# Shaping a nanobody against a SpoVT-AbrB domain protein

The starting design is a 122-residue nanobody with no reliably predicted position on its target, a SpoVT-AbrB domain-containing protein from Pseudoalteromonas. All structures and binding effects described here come from computation, not experiment.

Target sequence, possibly one domain of the protein: MFFKTTVWSSGKPNNITGAGFGIRIPKEIKENIFSEQWGHVLIKTNNHSFKVDITPGFWNKCNELRNPQIGLWLIENKLNHWKSGFPSEVGVEYLGSQDFKLTTI

Starting nanobody: QVQLQESGGGLVQAGGSLRLSCAASGNIGRIIMGGWYRQAPGKEREFVAGIFLESLRNYADSVKGRFTISRDNAKNTVYLQMNSLKPEDTAVYYCAVLVRDLSGGGELKDYWGQGTQVTVSS

Predicted starting complex, target first:
């Protein structure tokens, strides 16, 4: 099952290492698909597969999956820059269990 | 067991309209996500439209402004209204839903329809 979402970045992301990047998880998706029992999710791309840890901050405050490997994928696809107020969009496919796939739109 | 019943496909002239329906039945909770996908001969399956719960809708760029996804929670049914159809829209259209399967302890599971043919003649 597929949904579109937006890229997140910190105030000063690293456009070489991918640090300070992530993707937003819409509140409805977080509340209805994610489990508080998950310590991580598995993120797949066309070329890579990697774990993204789920922290207490994800549940308590922030609706973002943050990881340098997400950042590197964004840089590879030229999604790490956008006009202010118009963040880059990405596709996310739920594959079942704790597995998600990132795609360009 | 959960089952999907697709309907509304067929043959239509270019510029015409069709409405696809996808009814979910069985011991299920609320549909969390509903979606439509399509596959033309010799091509990979592609996303067309998705709806999350009642309000968050996504569309492929190729169908934006022409197609509208909707749902009826009382009927556990997802719809795709397809307007201004083009020959390029010819494909088998698949419904998919993400639901909690209440028979199996409420796990999230994907269910897929068998597909309905849409043919748009020029």
């Amino acid at each position: 099952m597929f949904f579109k979402t937006t890229v997140w970045s910190s105030g000063k992301p690293n456009n070489i290492t991918g640090a300070g990047f992530g993707i937003r998880i819409p509140k409805e998706i977080k509340e209805n698909i994610f489990s508080e029992q998950w310590g991580h999710v598995l993120i797949k791309t066309n070329n890579h597969s990697f774990k993204v840890d789920i922290t207490p901050g994800f549940w308590n405050k922030c609706n973002e999956l943050r990881n340098p490997q997400i950042g590197l994928w964004l840089i590879e696809n030229k999604l790490n820059h956008w006009k202010s107020g118009f963040p880059s969009e990405v596709g996310v496919e739920y594959l079942g269990s704790q597995d998600f796939k990132l795609t360009t739109i | 067991q959960v089952q999907l019943q697709e309907s509304g496909g067929g043959l239509v002239q270019a510029g015409g309209s069709l409405r696809l329906s996808c009814a979910a039945s069985g011991n299920i909770g609320r549909i969390i996500m509903g979606g439509w996908y399509r596959q033309a001969p010799g091509k990979e399956r592609e996303f067309v439209a998705g709806i999350f719960l009642e309000s968050l809708r996504n569309y492929a760029d190729s169908v934006k402004g022409r197609f509208t996804i909707s749902r009826d929670n009382a009927k556990n049914t997802v719809y795709l209204q397809m307007n201004s159809l083009k020959p390029e829209d010819t494909a088998v259209y698949y419904c998919a839903v993400l639901v909690r399967d209440l028979s199996g302890g409420g796990e999230l599971k994907d269910y897929w329809g068998q597909g309905t043919q849409v043919t748009v003649s020029s």

Numbering is sequential along each chain, with no antibody scheme. Substitutions are always in the binder, and each round builds on the running best.

## The CDR2 and CDR3 surfaces

Problem: Round 1 makes F52V in CDR2, where the phenylalanine has no dependable contacts to describe. Is the binder predicted to attach better than before?

Solution: Yes, far better, and F52V is carried forward. The binder now has a defined position, with V52 against target helix residues E28 and I29. A compact, branched side chain probably fits where an aromatic ring is too bulky.

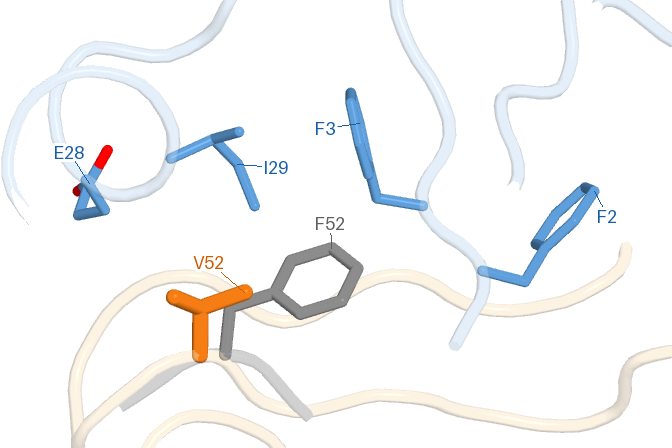
F52V near target F2, F3, E28 and I29, with the old side chain gray, the new one orange and target residues blue. Dashes in these pictures mark polar contacts in a single prediction; the description keeps to bonds found in a majority of the models.

Problem: Round 2 tries L98I in CDR3, where the leucine touches target M1, I33 and Y94. Does the modelled hold change?

Solution: Yes, it weakens greatly, so leucine stays. Isoleucine keeps target M1 and Y94 but misses I33, and binder A96 loses target M1. Branching closer to the backbone seems to suit this hydrophobic patch less well.

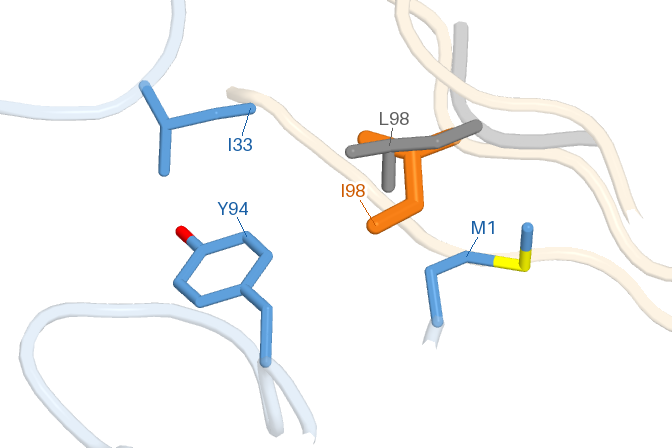
L98I with target M1, I33 and Y94.

Problem: Round 3 makes L56V+N58I in CDR2. Binder L56 rests on target P26, while N58 lies against target K4 and hydrogen-bonds to its backbone. The claim is that predicted binding improves. Agree or disagree?

Solution: Disagree; it is predicted to be far worse, and the pair is dropped. Binder V56 only grazes target E28, while I58 meets target F3 and K4 without the hydrogen bond. The shorter reach at 56, the lost bond or both could be responsible.

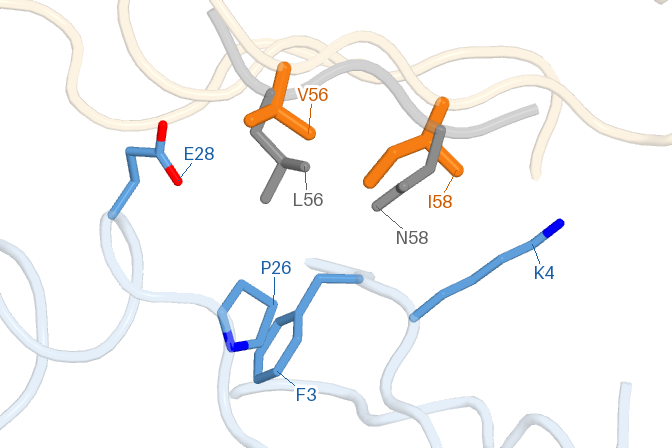
L56V+N58I with target F3, K4, P26 and E28.

Problem: Round 4 tries V52Y+A96G. Binder V52 sits against target E28 and I29, and A96 in CDR3 touches target M1. Should we expect better attachment?

Solution: No, predicted attachment is far poorer, and neither is kept. The binder can no longer be placed reliably. Tyrosine may recreate the crowding suspected with phenylalanine, though glycine also removes a contacting methyl group and may loosen CDR3.

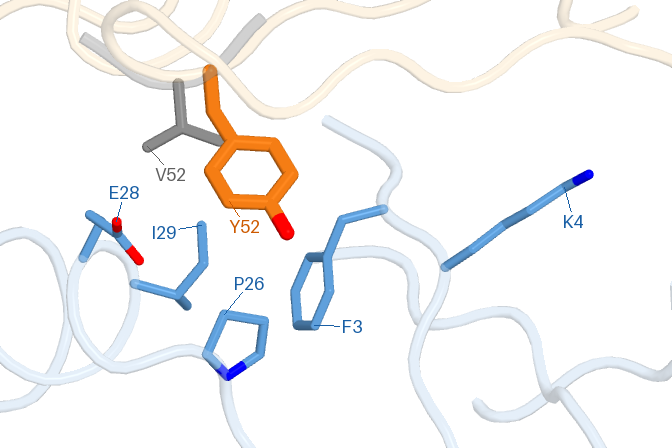
V52Y with target F3, K4, P26, E28 and I29.

## The target's N-terminal strand and nearby helix

Problem: Round 5 makes M33Q+L56Y. Binder M33 in CDR1 touches target M1, F3 and I29, and binder L56 meets target P26. Is the binder predicted to hold on any differently?

Solution: Yes, it loses much of its modelled hold, and the running best stands. No dependable arrangement emerges. Polar glutamine plausibly suits methionine's hydrophobic surroundings poorly, but this round alone cannot separate the substitutions.

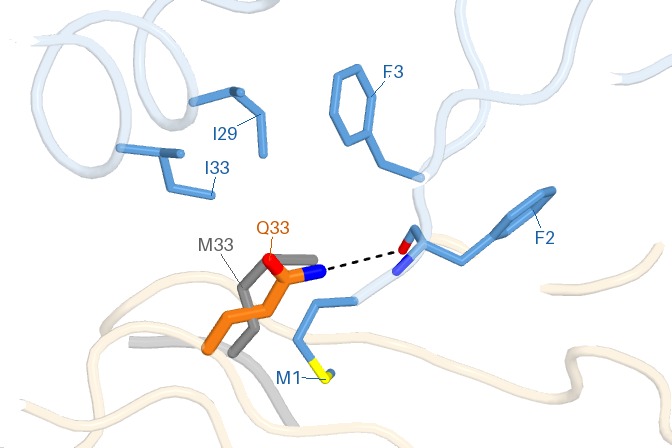
M33Q with target M1, F2, F3, I29 and I33.

Problem: Round 6 tries R100K in CDR3, where the arginine hydrogen-bonds to the backbone of target N32. The claim is that lysine makes a better predicted binder. Agree or disagree?

Solution: Disagree; the two are computed to be about equal, and arginine stays. Lysine makes no lasting target contact, which suggests that the hydrogen bond contributes little.

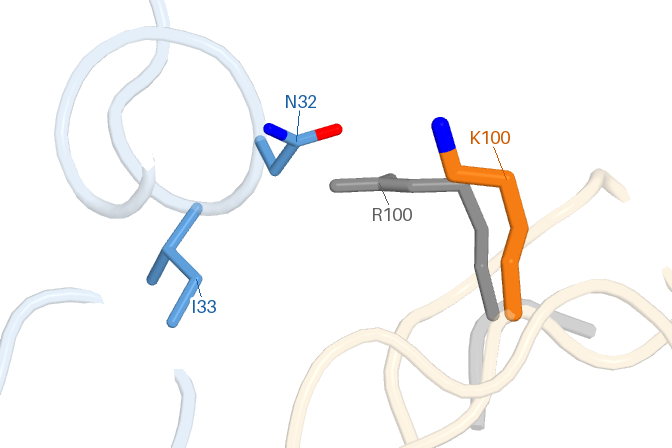
R100K with target N32 and I33.

Problem: Round 7 makes L56Y+D110E. Binder L56 rests on target P26, and D110 in CDR3 just brushes target M1. Does computed attachment improve?

Solution: Yes, it improves, and both are carried forward. Binder Y56 lies against target P26 and E28 and hydrogen-bonds to the backbone of target K4. Binder E110 packs against target M1 and hydrogen-bonds to its backbone. Longer reach probably helps at either or both positions. Since tyrosine is accommodated here, M33Q looks the likelier cause of the loss in round 5.

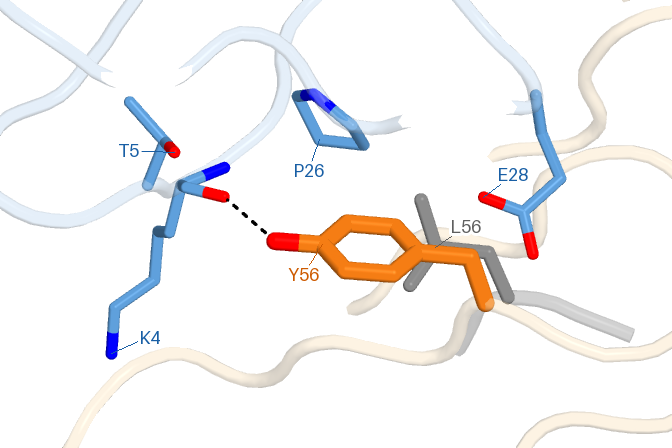
L56Y with target K4, T5, P26 and E28.

Problem: Round 8 tries Y56K+L98M. Binder Y56 engages target K4, P26 and E28, while L98 now touches target I33 and Y94. With these swapped in, does the predicted hold differ?

Solution: Yes, it is far weaker, and both are discarded. Binder K56 finds no stable partner, and M98 touches target M1 and Y94 but not I33. Binder L53 also loses target N32, while binder N58 and D61 lose their hydrogen bond and salt bridge, respectively, to target K4. Losing the ring, adding positive charge near that lysine or reshaping position 98 could each unsettle the interface.

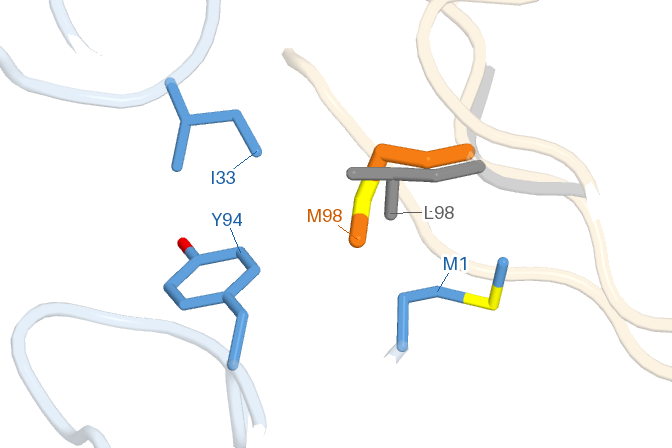
L98M with target M1, I33 and Y94.

Problem: Round 9 makes M33A+G35M in CDR1. Binder M33 contacts target M1, F3, I29 and I33, while G35 scarcely reaches target M1. The claim is that this variant beats the running best in predicted binding. Agree or disagree?

Solution: Disagree; it is predicted to bind far worse and is dropped. The binder has no trustworthy placement. Alanine may leave a hydrophobic gap, and methionine may not fit in glycine's place.

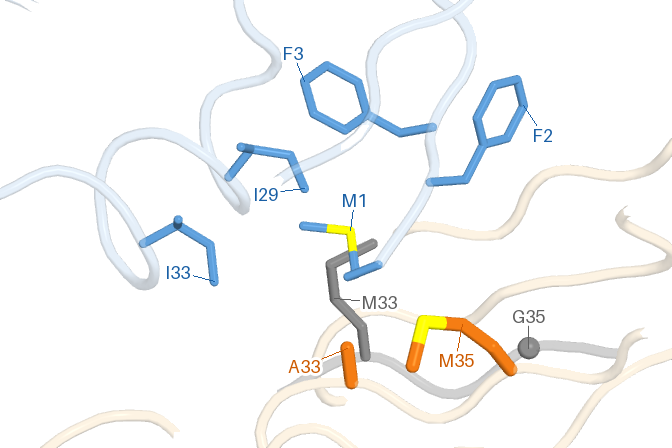
M33A+G35M with target M1, F2, F3, I29 and I33.

Problem: Round 10 tries Y56L+A96E. Binder Y56 bonds to the backbone of target K4 and touches target P26 and E28, while binder A96 meets target M1. Is the binder expected to attach better?

Solution: No, it attaches far less well in the model, and neither is kept. Binder L56 retains only target P26, and E96 still touches target M1. Binder Y37 loses its packing and hydrogen bond with target F2, and binder D61 loses its salt bridge to target K4. A larger, charged residue beside the target's methionine may compound the loss of tyrosine.

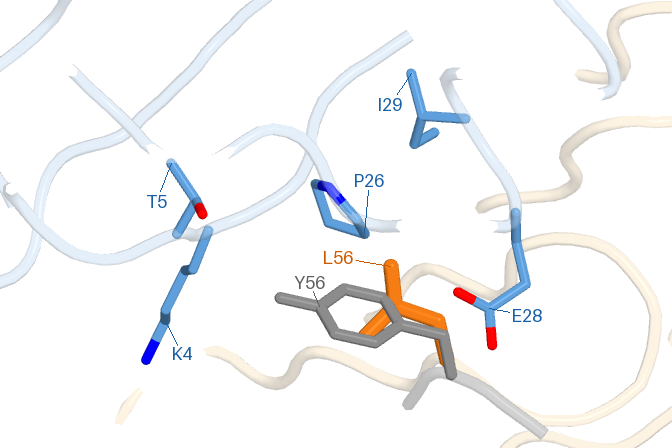
Y56L with target K4, T5, P26, E28 and I29.

Problem: Round 11 makes Y59F in CDR2, where the tyrosine's backbone hydrogen-bonds to target K4. Does the computed hold change?

Solution: Not really, and tyrosine stays. Phenylalanine keeps the bond, and binder I32 gains contact with target I33. The hydroxyl is probably dispensable because this position acts through its main chain.

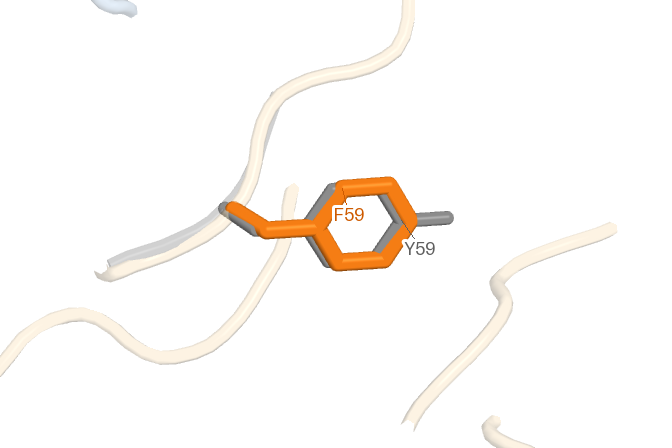
Y59F, with no target residue near enough to draw.

Problem: Round 12 tries I32V+N58F. Binder I32 in CDR1 skims target N32 and I33, while binder N58 touches target K4 and bonds to its backbone. The claim is that modelled binding improves. Agree or disagree?

Solution: Agree, it is predicted to bind better, and both are carried forward. Binder V32 settles against target N32, and F58 spreads across target F2, F3 and K4. The asparagine's bond disappears, binder M33 loses target I29 and I33, and binder S55 loses a hydrogen bond to target E28. Aromatic packing along the strand may outweigh these losses, although the valine's share is unknown.

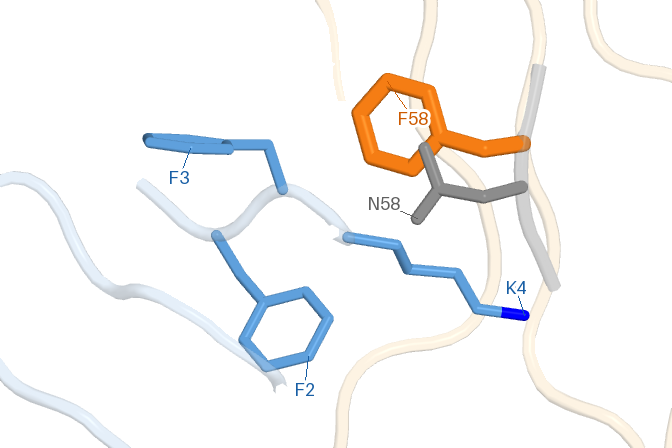
N58F with target F2, F3 and K4.

## The rim of the interface

Problem: Round 13 makes K109L in CDR3, where the lysine has no persistent target contact. Is attachment predicted to improve?

Solution: No, it is about as before, and lysine stays. Leucine finds no steady partner either, which probably explains the indifference. Binder F58 loses contact with target F2 at no evident cost.

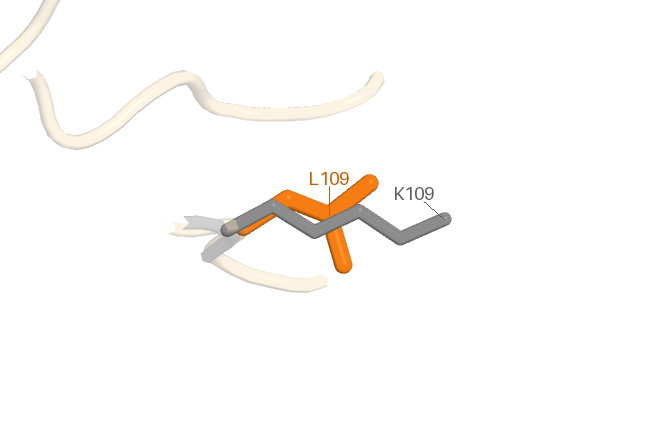
K109L, with no target residue close enough to show.

Problem: Round 14 tries G34A+L53G. Binder G34 in CDR1 grazes target M1, and L53 in CDR2 rests on target N32. Does the binder hold on differently in the model?

Solution: Not really; the running best is unchanged. Binder A34 still only grazes target M1, and G53 hardly reaches target N32. The leucine's packing appears to matter little, unless the alanine offsets its loss.

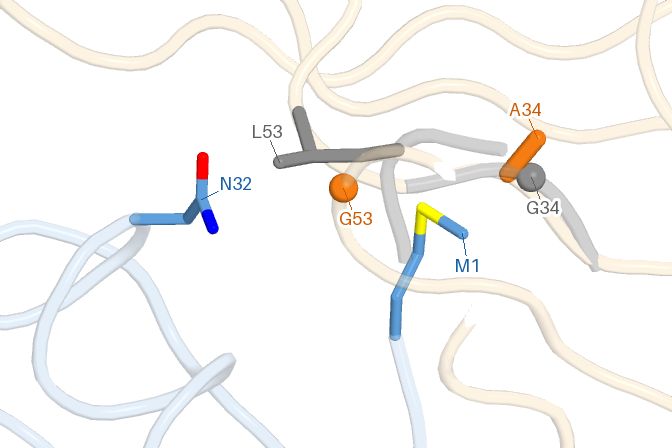
G34A+L53G with target M1 and N32.

Problem: Round 15 makes L53G+D101S. Binder L53 touches target N32, while D101 in CDR3 has no regular target partner. The claim is that this is a better predicted binder. Agree or disagree?

Solution: Disagree; computed binding is about equal, and neither is adopted. Binder G53 only brushes target N32, and S101 remains unengaged. Binder V32 loses target N32, but binder R30 gains a hydrogen bond to it. Contacts here seem interchangeable.

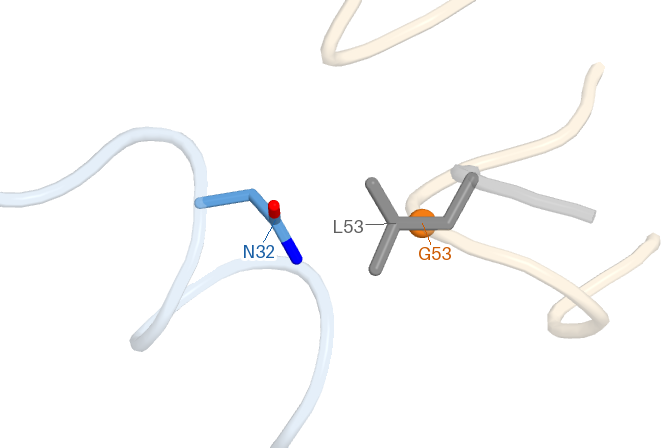
L53G with target N32.

## Around target P26 and M1

Problem: Round 16 tries Y56L+A96V. Binder Y56 now lies against target P26 and E28 without its earlier hydrogen bond, and binder A96 touches target M1. Is the predicted attachment better?

Solution: No, it is far worse, and both are dropped. The new residues keep the same partners, and binder M33 regains target I29 and I33. Binder D61 also escapes the like charge of target E89. However, binder Y37 and L108 lose their packing against target F2 and Y94, respectively. These mixed changes do not clearly explain so large a loss, though extra bulk at 96 or the missing ring at 56 may shift the fit.

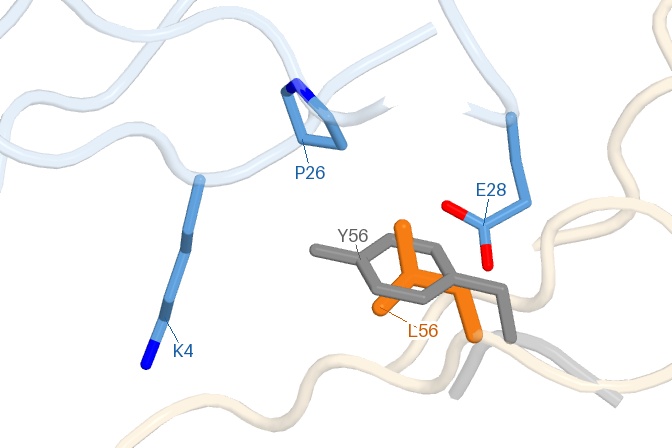
Y56L with target K4, P26 and E28.

## The whole interface

The overall best design carries I32V+F52V+L56Y+N58F+D110E. It is predicted to bind far better than the start, with a confidently modelled interface.

Final nanobody: QVQLQESGGGLVQAGGSLRLSCAASGNIGRIVMGGWYRQAPGKEREFVAGIVLESYRFYADSVKGRFTISRDNAKNTVYLQMNSLKPEDTAVYYCAVLVRDLSGGGELKEYWGQGTQVTVSS

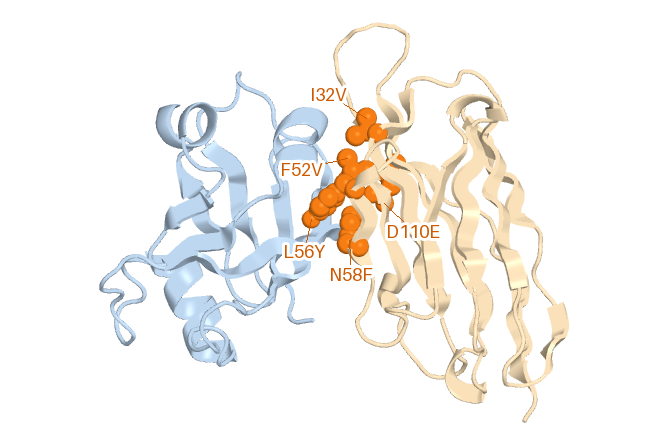
The final complex, with the target pale blue, the binder pale orange and side chains that differ from the start as orange spheres.

The predictions favor a binder that covers the target's N-terminal strand with hydrophobic side chains and hydrogen-bonds to its backbone. Binder M33, A96, L98 and E110 surround target M1, and the binder's aromatic Y37, F47 and F58 gather at target F2. Binder Y37 and E110 supply bonds to the target backbone, while the backbone of binder Y59 and the acidic D61 engage target K4. Nearby, binder L98 and L108 cover target Y94.

The favored binder side chains are a compact valine at 52 against the helix and leucine rather than isoleucine at 98. Paired substitutions give less direct support for valine at 32, methionine at 33, tyrosine at 56, phenylalanine at 58, alanine at 96 and glutamate at 110. The changes tried at 34, 53, 59, 100, 101 and 109 make little predicted difference.

The predictions argue against an aromatic ring at binder position 52 and, more tentatively, against a small or polar residue at 33, bulk at 35, giving up the ring at 56, or glycine, glutamate or valine at 96. They favor a close fit along the strand and the adjoining helix and loop, even where it costs an individual hydrogen bond.